# Reshaping a minibinder against a PaaI family thioesterase

The starting design was an 88-residue minibinder with strands near its N terminus, followed by three helices. It had no reliably placed pose on its target, a PaaI family thioesterase from Haloarculaceae. All structures and outcomes here were computed, and no affinity was measured.

Target: MTDEPPPERNISDDQYGSNTGFNPSGDNPLEQLREHAAEHPLIDEMGITFESFEDGTLRASIPHNDQWSNPGMEGALHGGMVVAYLDTVMGFTIMASVADQPLTSGPTINLNTNFLSPANDALFATGEIVRTGASSAVVDGTLENADTGEAVATAQGVWRVYTDD

Starting design: SIVWEPDYVTFNFGGRTYRIPVDNLDEIDDVFNNVDEDVSLREFLEQLMPYVEVDNVDIDDMSKMEMGFLIQMLQFIVAVALARRANQ

Predicted structure:
Amino acid sequence: MTDEPPPERNISDDQYGSNTGFNPSGDNPLEQLREHAAEHPLIDEMGITFESFEDGTLRASIPHNDQWSNPGMEGALHGGMVVAYLDTVMGFTIMASVADQPLTSGPTINLNTNFLSPANDALFATGEIVRTGASSAVVDGTLENADTGEAVATAQGVWRVYTDD
Amino acid sequence: SIVWEPDYVTFNFGGRTYRIPVDNLDEIDDVFNNVDEDVSLREFLEQLMPYVEVDNVDIDDMSKMEMGFLIQMLQFIVAVALARRANQ
Repeated sequence: MTDEPPPERNISDDQYGSNTGFNPSGDNPLEQLREHAAEHPLIDEMGITFESFEDGTLRASIPHNDQWSNPGMEGALHGGMVVAYLDTVMGFTIMASVADQPLTSGPTINLNTNFLSPANDALFATGEIVRTGASSAVVDGTLENADTGEAVATAQGVWRVYTDD
Repeated sequence: SIVWEPDYVTFNFGGRTYRIPVDNLDEIDDVFNNVDEDVSLREFLEQLMPYVEVDNVDIDDMSKMEMGFLIQMLQFIVAVALARRANQ
């Protein structure tokens, strides 16, 4: 091994290739994320279900929520809620990606969103890690209509990351 | 869950009830937009807490993870509340 493996590299085959390699209790990033999400009032309020987390990619499903929809726009979500869904899923992508490292995910530094079509149906959300550093992480995100697969929005953003002392 | 009222947004986290006065939403948003790159989690949270009502909070008793979640919760709730206000 001539590489200077990152901390996650030293445990990589333990973390994602076997349940015993990550934690004897069977903890893995998706299970840890779901456990935290179950106690997180924002995730519950927004109705987000995390479906998979592999290779730095978090996938989630979101039912259509009339509570945050604009009735006069065929039930489309308010633009701010589209941003909130992306921000949340992308933020939890960082949280899941650093769960086994001496890092703590922090708040959003910036988030740029492109609105492509109305969010008037259930959604599939994706967060993809671009890079995780010692002080920040970059994530790409997408929302698509769960019925048609049409792109609803895309985003790119940067999150603070804090090293454990 | 989150309780959305005309004057407050209320949520429970870490065994505490937090209330965000709607009049303080812009100030909280300004903190997130203007915080220095090098602030610690504790310092970040200390800048936010004057605008949030909570009984008997002691930041010294929070872990880094709890502080990070609370900051994230505040950021998300404020963003949603501002978005709802703009569309009314």

Every change was made in the binder, on the running best at the time.

## 1. S40R

S40, in a loop, had no assignable target contacts. Between the start and this variant, the better predicted binder was the start. The arginine produced no settled pose, so contacts cannot explain the loss.

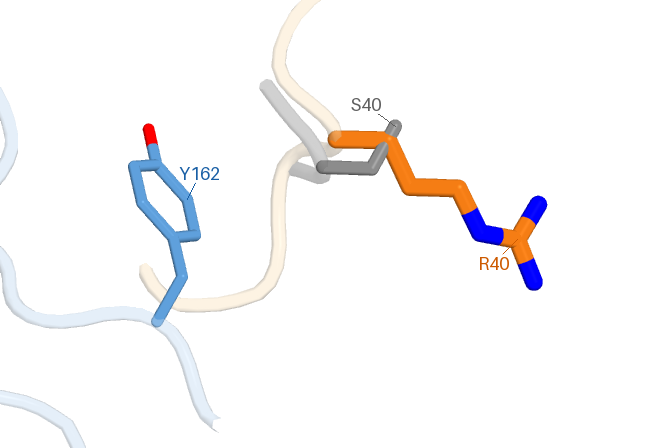
S40R near target Y162, with the old side chain gray, the new one orange and the target's residues blue. Here and below, any dashes link polar atoms that lie close in one sampled model; the text follows the consensus of the predictions, so the two can differ.

## 2. W4F/D38L/L41F

These residues lay in the first strand, a loop and helix 2, none with a defined partner. Carrying the three changes, the binder was predicted to attach less firmly. Its position on the target remained uncertain.

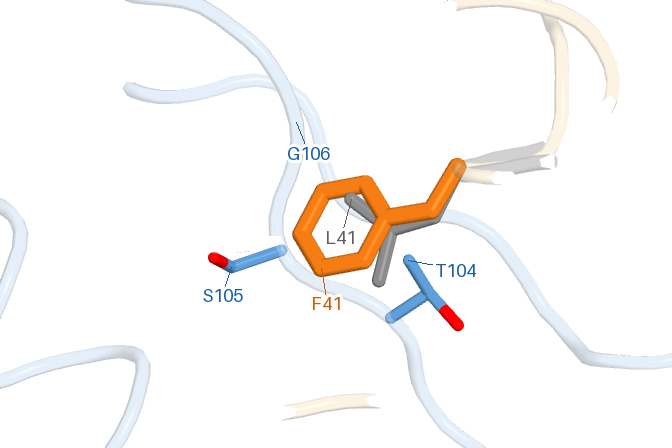
L41F near target T104, S105 and G106, with the old binder laid onto the new pose.

## 3. W4R/Q72T

Neither W4 in the first strand nor Q72 in helix 3 had known contacts. With W4R/Q72T in place, predicted binding fell. Again there was no dependable pose to interpret.

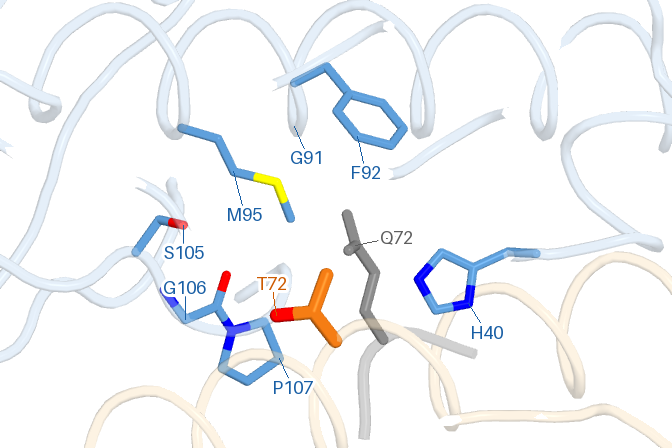
Q72T with target G91, F92 and M95 among the residues drawn.

## 4. I71V/Q72M/Q75R

All three sat in helix 3, without established contacts. All told, this variant was predicted to bind far more strongly, and it became the running best.

The binder now had a definite pose. V71 lay against target P107, and M72 against target G91 and F92. R75 formed a salt bridge with target D87 and a hydrogen bond to target T108. Nonpolar packing beside a matched charge pair plausibly anchored the helix, though no single change can take the credit.

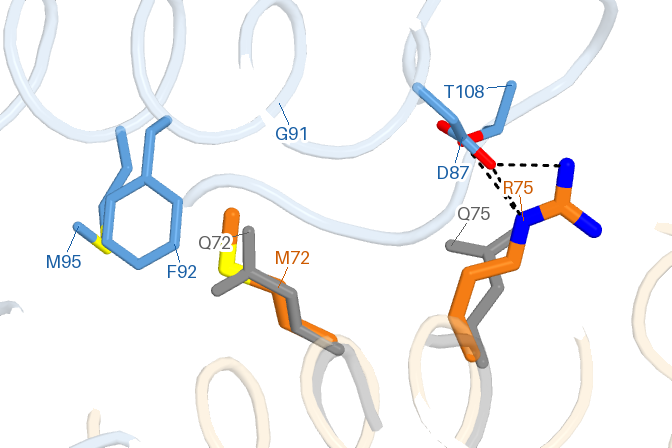
Q72M and Q75R with target D87, G91, F92, M95 and T108, the old binder laid onto the new pose.

## 5. I2N

I2, in the N-terminal loop, rested on target E45. The running best was predicted to bind better than this variant. N2 held no steady contact, the pose shifted, and W4 lost its hydrogen bond to target E45. The nonpolar side chain had probably helped hold this end down.

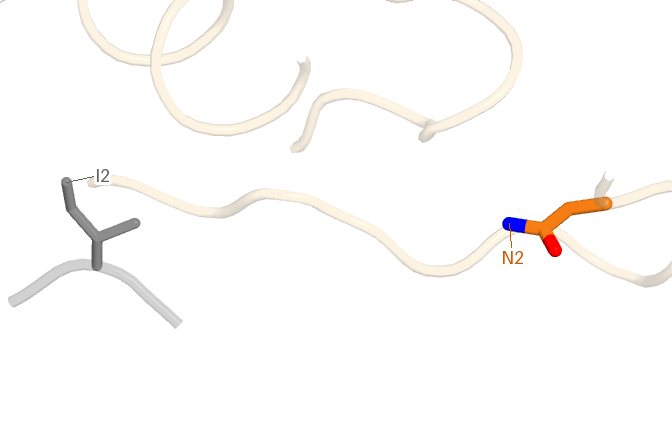
I2N, with the old binder laid onto the new pose and no target residue close enough to draw.

## 6. M65K

M65, in helix 3, lay against target T20. Carrying M65K, the binder was expected to attach more firmly, and the change was kept. The lysine only grazed target G17 and T20, but the pose shifted and F76 reached target D87. Those light contacts do not explain the gain, which may have come from the repositioning.

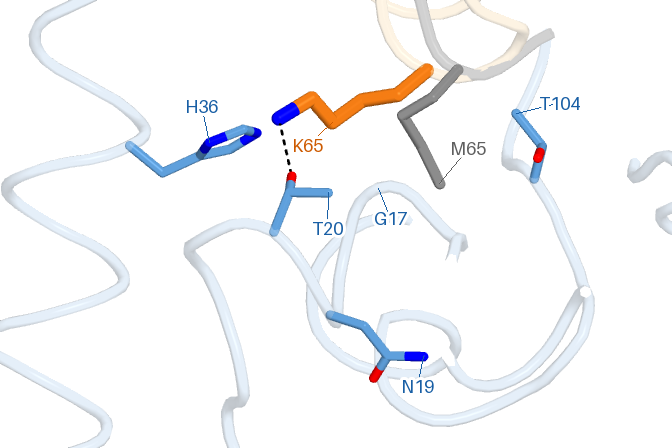
M65K with target G17, N19, T20, H36 and T104.

## 7. A83G

A83, late in helix 3, sat against target M81. With glycine there, modelled binding fell. G83 only brushed target G80 and M81, and R84 lost its hydrogen bond to target Q67. Losing the methyl group probably cost both packing and helix stability.

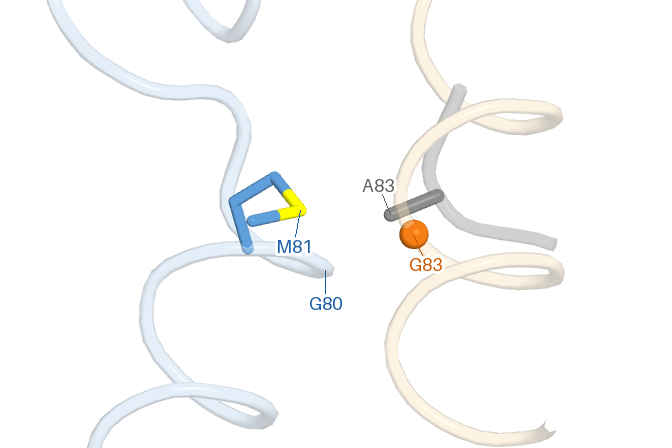
A83G beside target G80 and M81.

## 8. F13M/K64L

F13, in the second strand, had no steady contact. K64, in helix 3, touched target T104 and D164 and hydrogen-bonded to the backbone of target T163. The variant was predicted to bind more strongly, and both changes were carried forward.

M13 reached target P41, while L64 spread across target L103, T104 and Y162 to D164. Broader nonpolar packing may have outweighed the lost hydrogen bond, but the two changes were not separated.

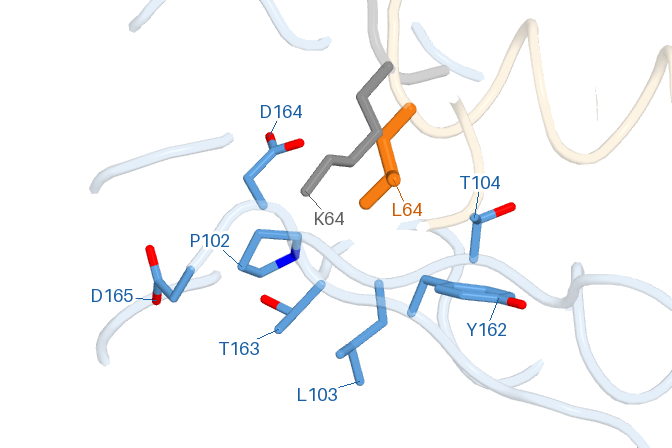
K64L with target residues including L103, T104, Y162, T163 and D164.

## 9. F69L

F69, in helix 3, nestled against target H40, F92 and M95. Of the two designs, the running best was by far the better predicted binder. Leucine kept those neighbours and added target H36, yet W4, V80 and R84 all lost target W68. The flat aromatic ring probably seated the helix in a way that the smaller, branched leucine could not.

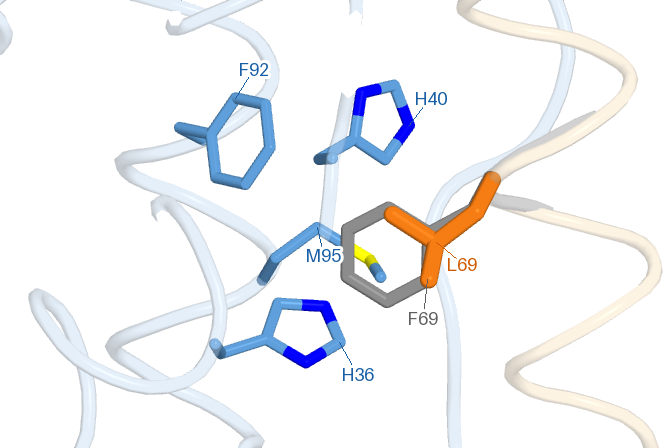
F69L with target H36, H40, F92 and M95.

## 10. V39E

V39, in a loop, just grazed target Y162. Carrying V39E, the binder was predicted to attach far less firmly. E39 made a backbone hydrogen bond to target R160, and F76 lost target E45. These small differences do not account for so large a drop.

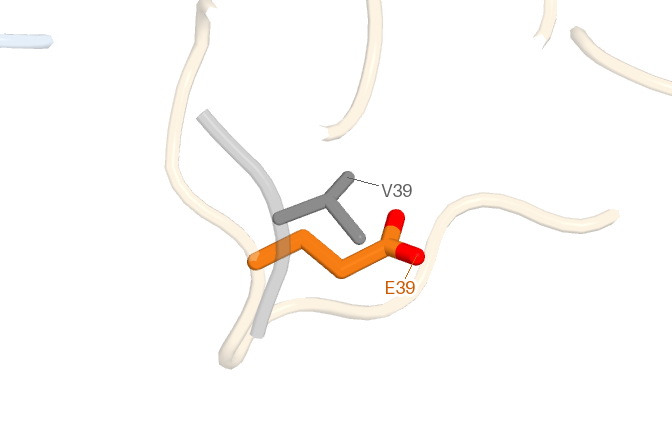
V39E, with no target residue close enough to draw.

## 11. E37A/F44M/L64A

Loop residue E37 made a backbone hydrogen bond to target R160, F44 in helix 2 lay on target P107, and L64 covered the patch around target T104 and Y162. With these changes in place, computed binding fell sharply.

A37 kept the hydrogen bond and M44 still met the proline, but A64 scarcely reached target T104 and D164. The lost leucine packing is the likeliest cause, although it was not tested alone.

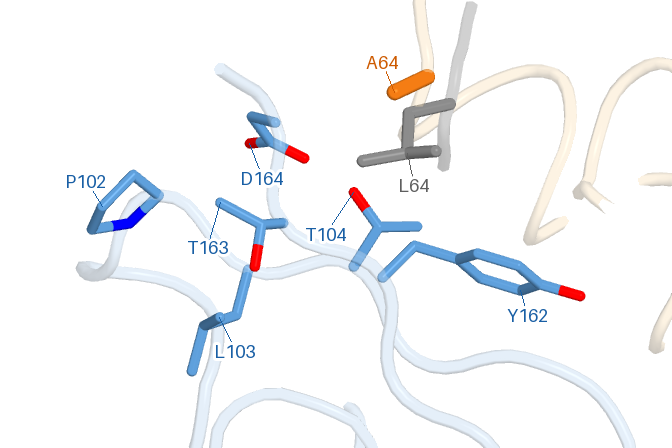
L64A with target residues including L103, T104, Y162 and D164.

## 12. M73A

M73, in helix 3, leaned on target P41 and L42. The alanine variant was predicted to bind more weakly. A73 kept only a glancing contact with target L42, and F76 lost target A84. With these neighbours, shortening the side chain probably left space unfilled.

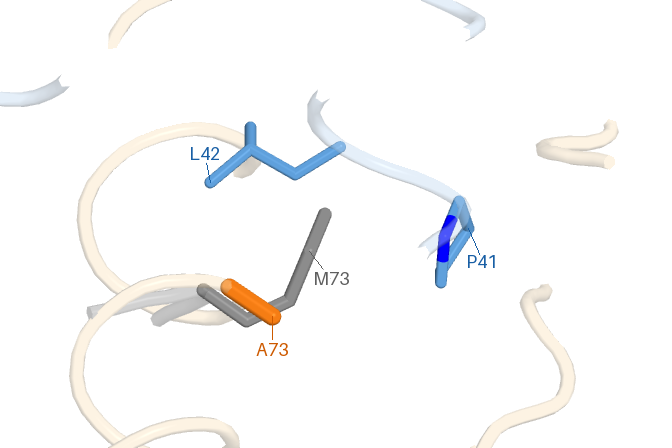
M73A beside target P41 and L42.

## 13. S1H/F32M

The terminal S1 brushed target E45, and F32 in helix 1 lay on target P107. The prediction favored the running best over this variant. H1 grazed target P41, while M32 left the proline and only skimmed target T108. Aromatic rings stack well on proline, so losing that pairing may explain the decline.

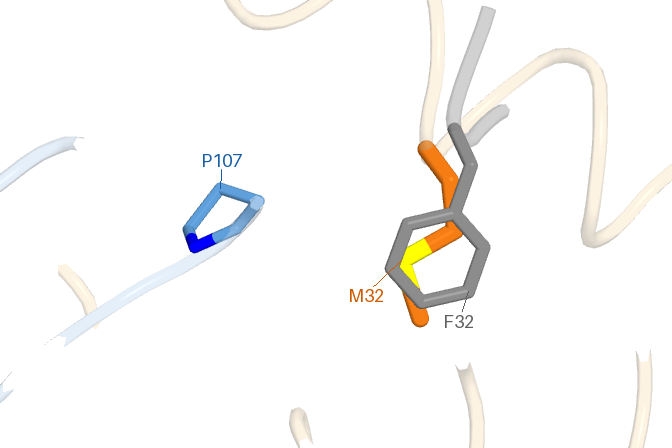
F32M beside target P107.

## 14. N87S

N87, near the end of helix 3, touched and hydrogen-bonded to target H78. Carrying N87S, the binder was predicted to attach about as firmly, and the running best stood. Serine kept the contact without the hydrogen bond, suggesting that this peripheral bond contributed little.

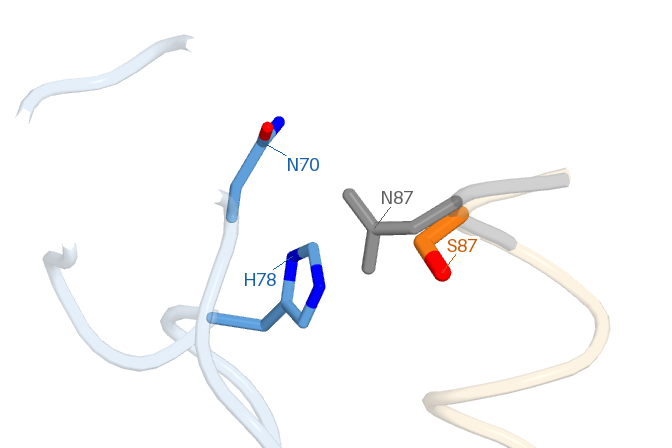
N87S with target N70 and H78.

## 15. N12R/K65M/F69M

N12, in the second strand, grazed target P41. K65 by now touched target A99 and hydrogen-bonded to the backbone of target V98, Q101 and L103, while F69 met target H40, F92 and M95. With the three changes in place, predicted binding fell steeply.

R12 remained marginal. M65 met target M95 but had no amino group for those hydrogen bonds. M69 kept the old neighbours and added a backbone hydrogen bond to target H40. Losing either the lysine or the ring could have hurt, and the latter would agree with F69L.

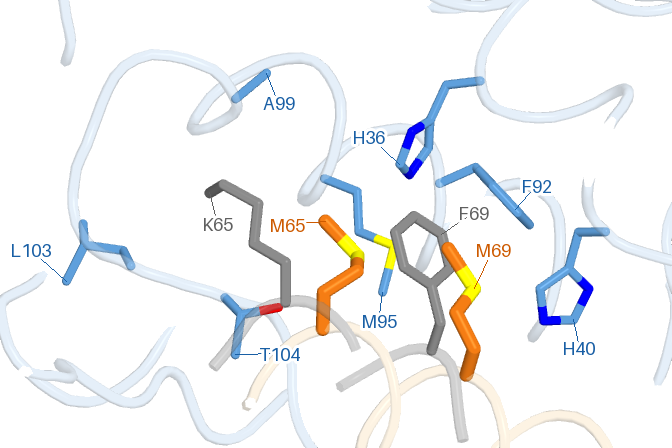
K65M and F69M with target residues including H40, F92, M95, A99 and L103.

## 16. A79L

A79, in helix 3, only just reached target A84. The leucine variant was predicted to bind more strongly and became the running best. L79 pressed against target A84 and D87, apparently filling space that alanine had left open.

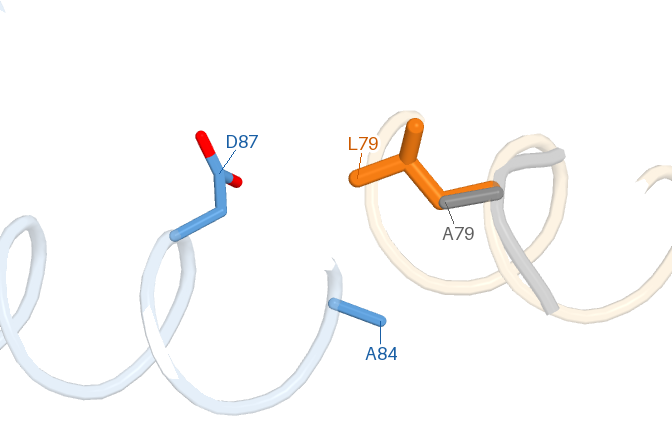
A79L beside target A84 and D87.

## 17. S1L/G14H/M72V

In loops, S1 brushed target P41, D44 and E45, and G14 brushed target E39. M72, in helix 3, sat against target L42, G91 and F92. The running best was the better predicted binder of the two.

L1 and H14 made only light contacts. V72 skimmed several residues without settling on any, and R75 lost its hydrogen bond to target T108. Valine was probably too short to replace methionine, though the other changes may have contributed.

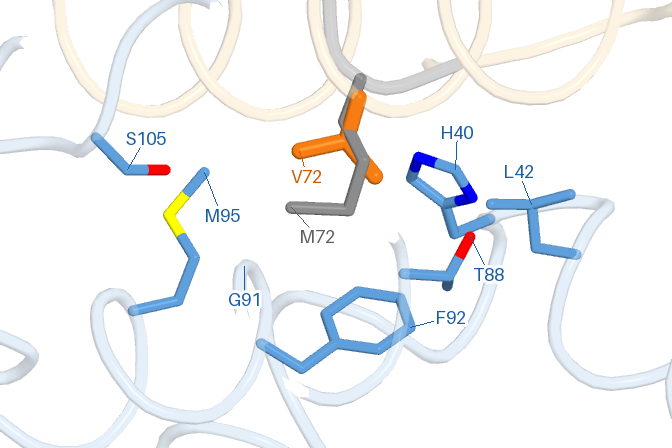
M72V with target residues including L42, T88, G91, F92 and M95.

## 18. M73A/F76I

In helix 3, M73 touched target H40, P41 and L42, and F76 touched target L42, E45, M46 and A84. Carrying both changes, the binder was predicted to attach more firmly, and the pair was kept.

A73 now sat against target H40 and P41, and I76 against target H40, M46, D87 and T88. M73A alone had been unfavorable, so F76I, or the leucine now at 79, may have let the helix settle close enough for alanine to suffice.

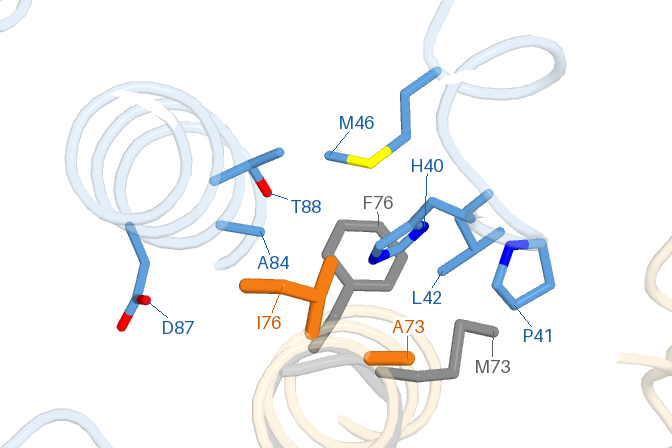
F76I and M73A with target residues including H40, P41, M46, D87 and T88.

## What this target wants from a binder

The best design carried F13M/K64L/M65K/I71V/Q72M/M73A/Q75R/F76I/A79L. It had a confidently modelled interface and was predicted to bind far better than the start.

Final design: SIVWEPDYVTFNMGGRTYRIPVDNLDEIDDVFNNVDEDVSLREFLEQLMPYVEVDNVDIDDMSLKEMGFLVMALRIIVLVALARRANQ

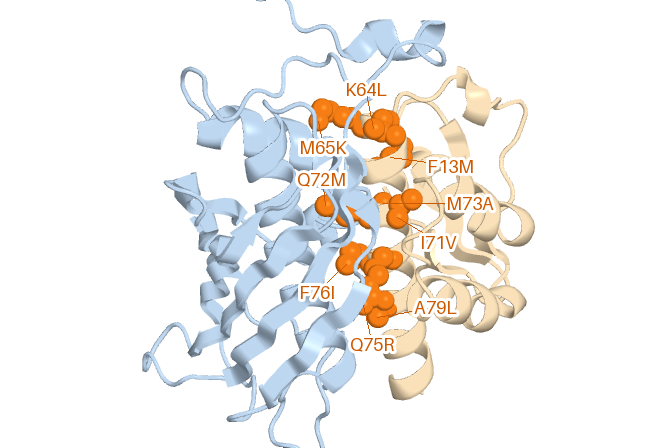
The final complex, with the target pale blue, the binder pale orange and side chains that differ from the start as orange spheres.

The predictions favor an interface carried by helix 3, with a largely nonpolar face. They favor an aromatic ring at binder position 69 and a long, flexible side chain at 72, both against target F92 and M95. Leucine suits 64 and 79, alanine suits 83, and isoleucine at 76 works together with alanine at 73. The favored polar anchors are R75, paired with target D87 and T108, and K65, reaching the target backbone at L103.

Around that helix, the models place binder F32, V35, F44 and V71 on target P107, and binder I2 and W4 on target L42. The predictions argue against replacing the ring at 69, or putting glutamate at 39, asparagine at 2 or glycine at 83. Shortening 73 on its own was also disfavored, as, less certainly, was shortening 64 or 72.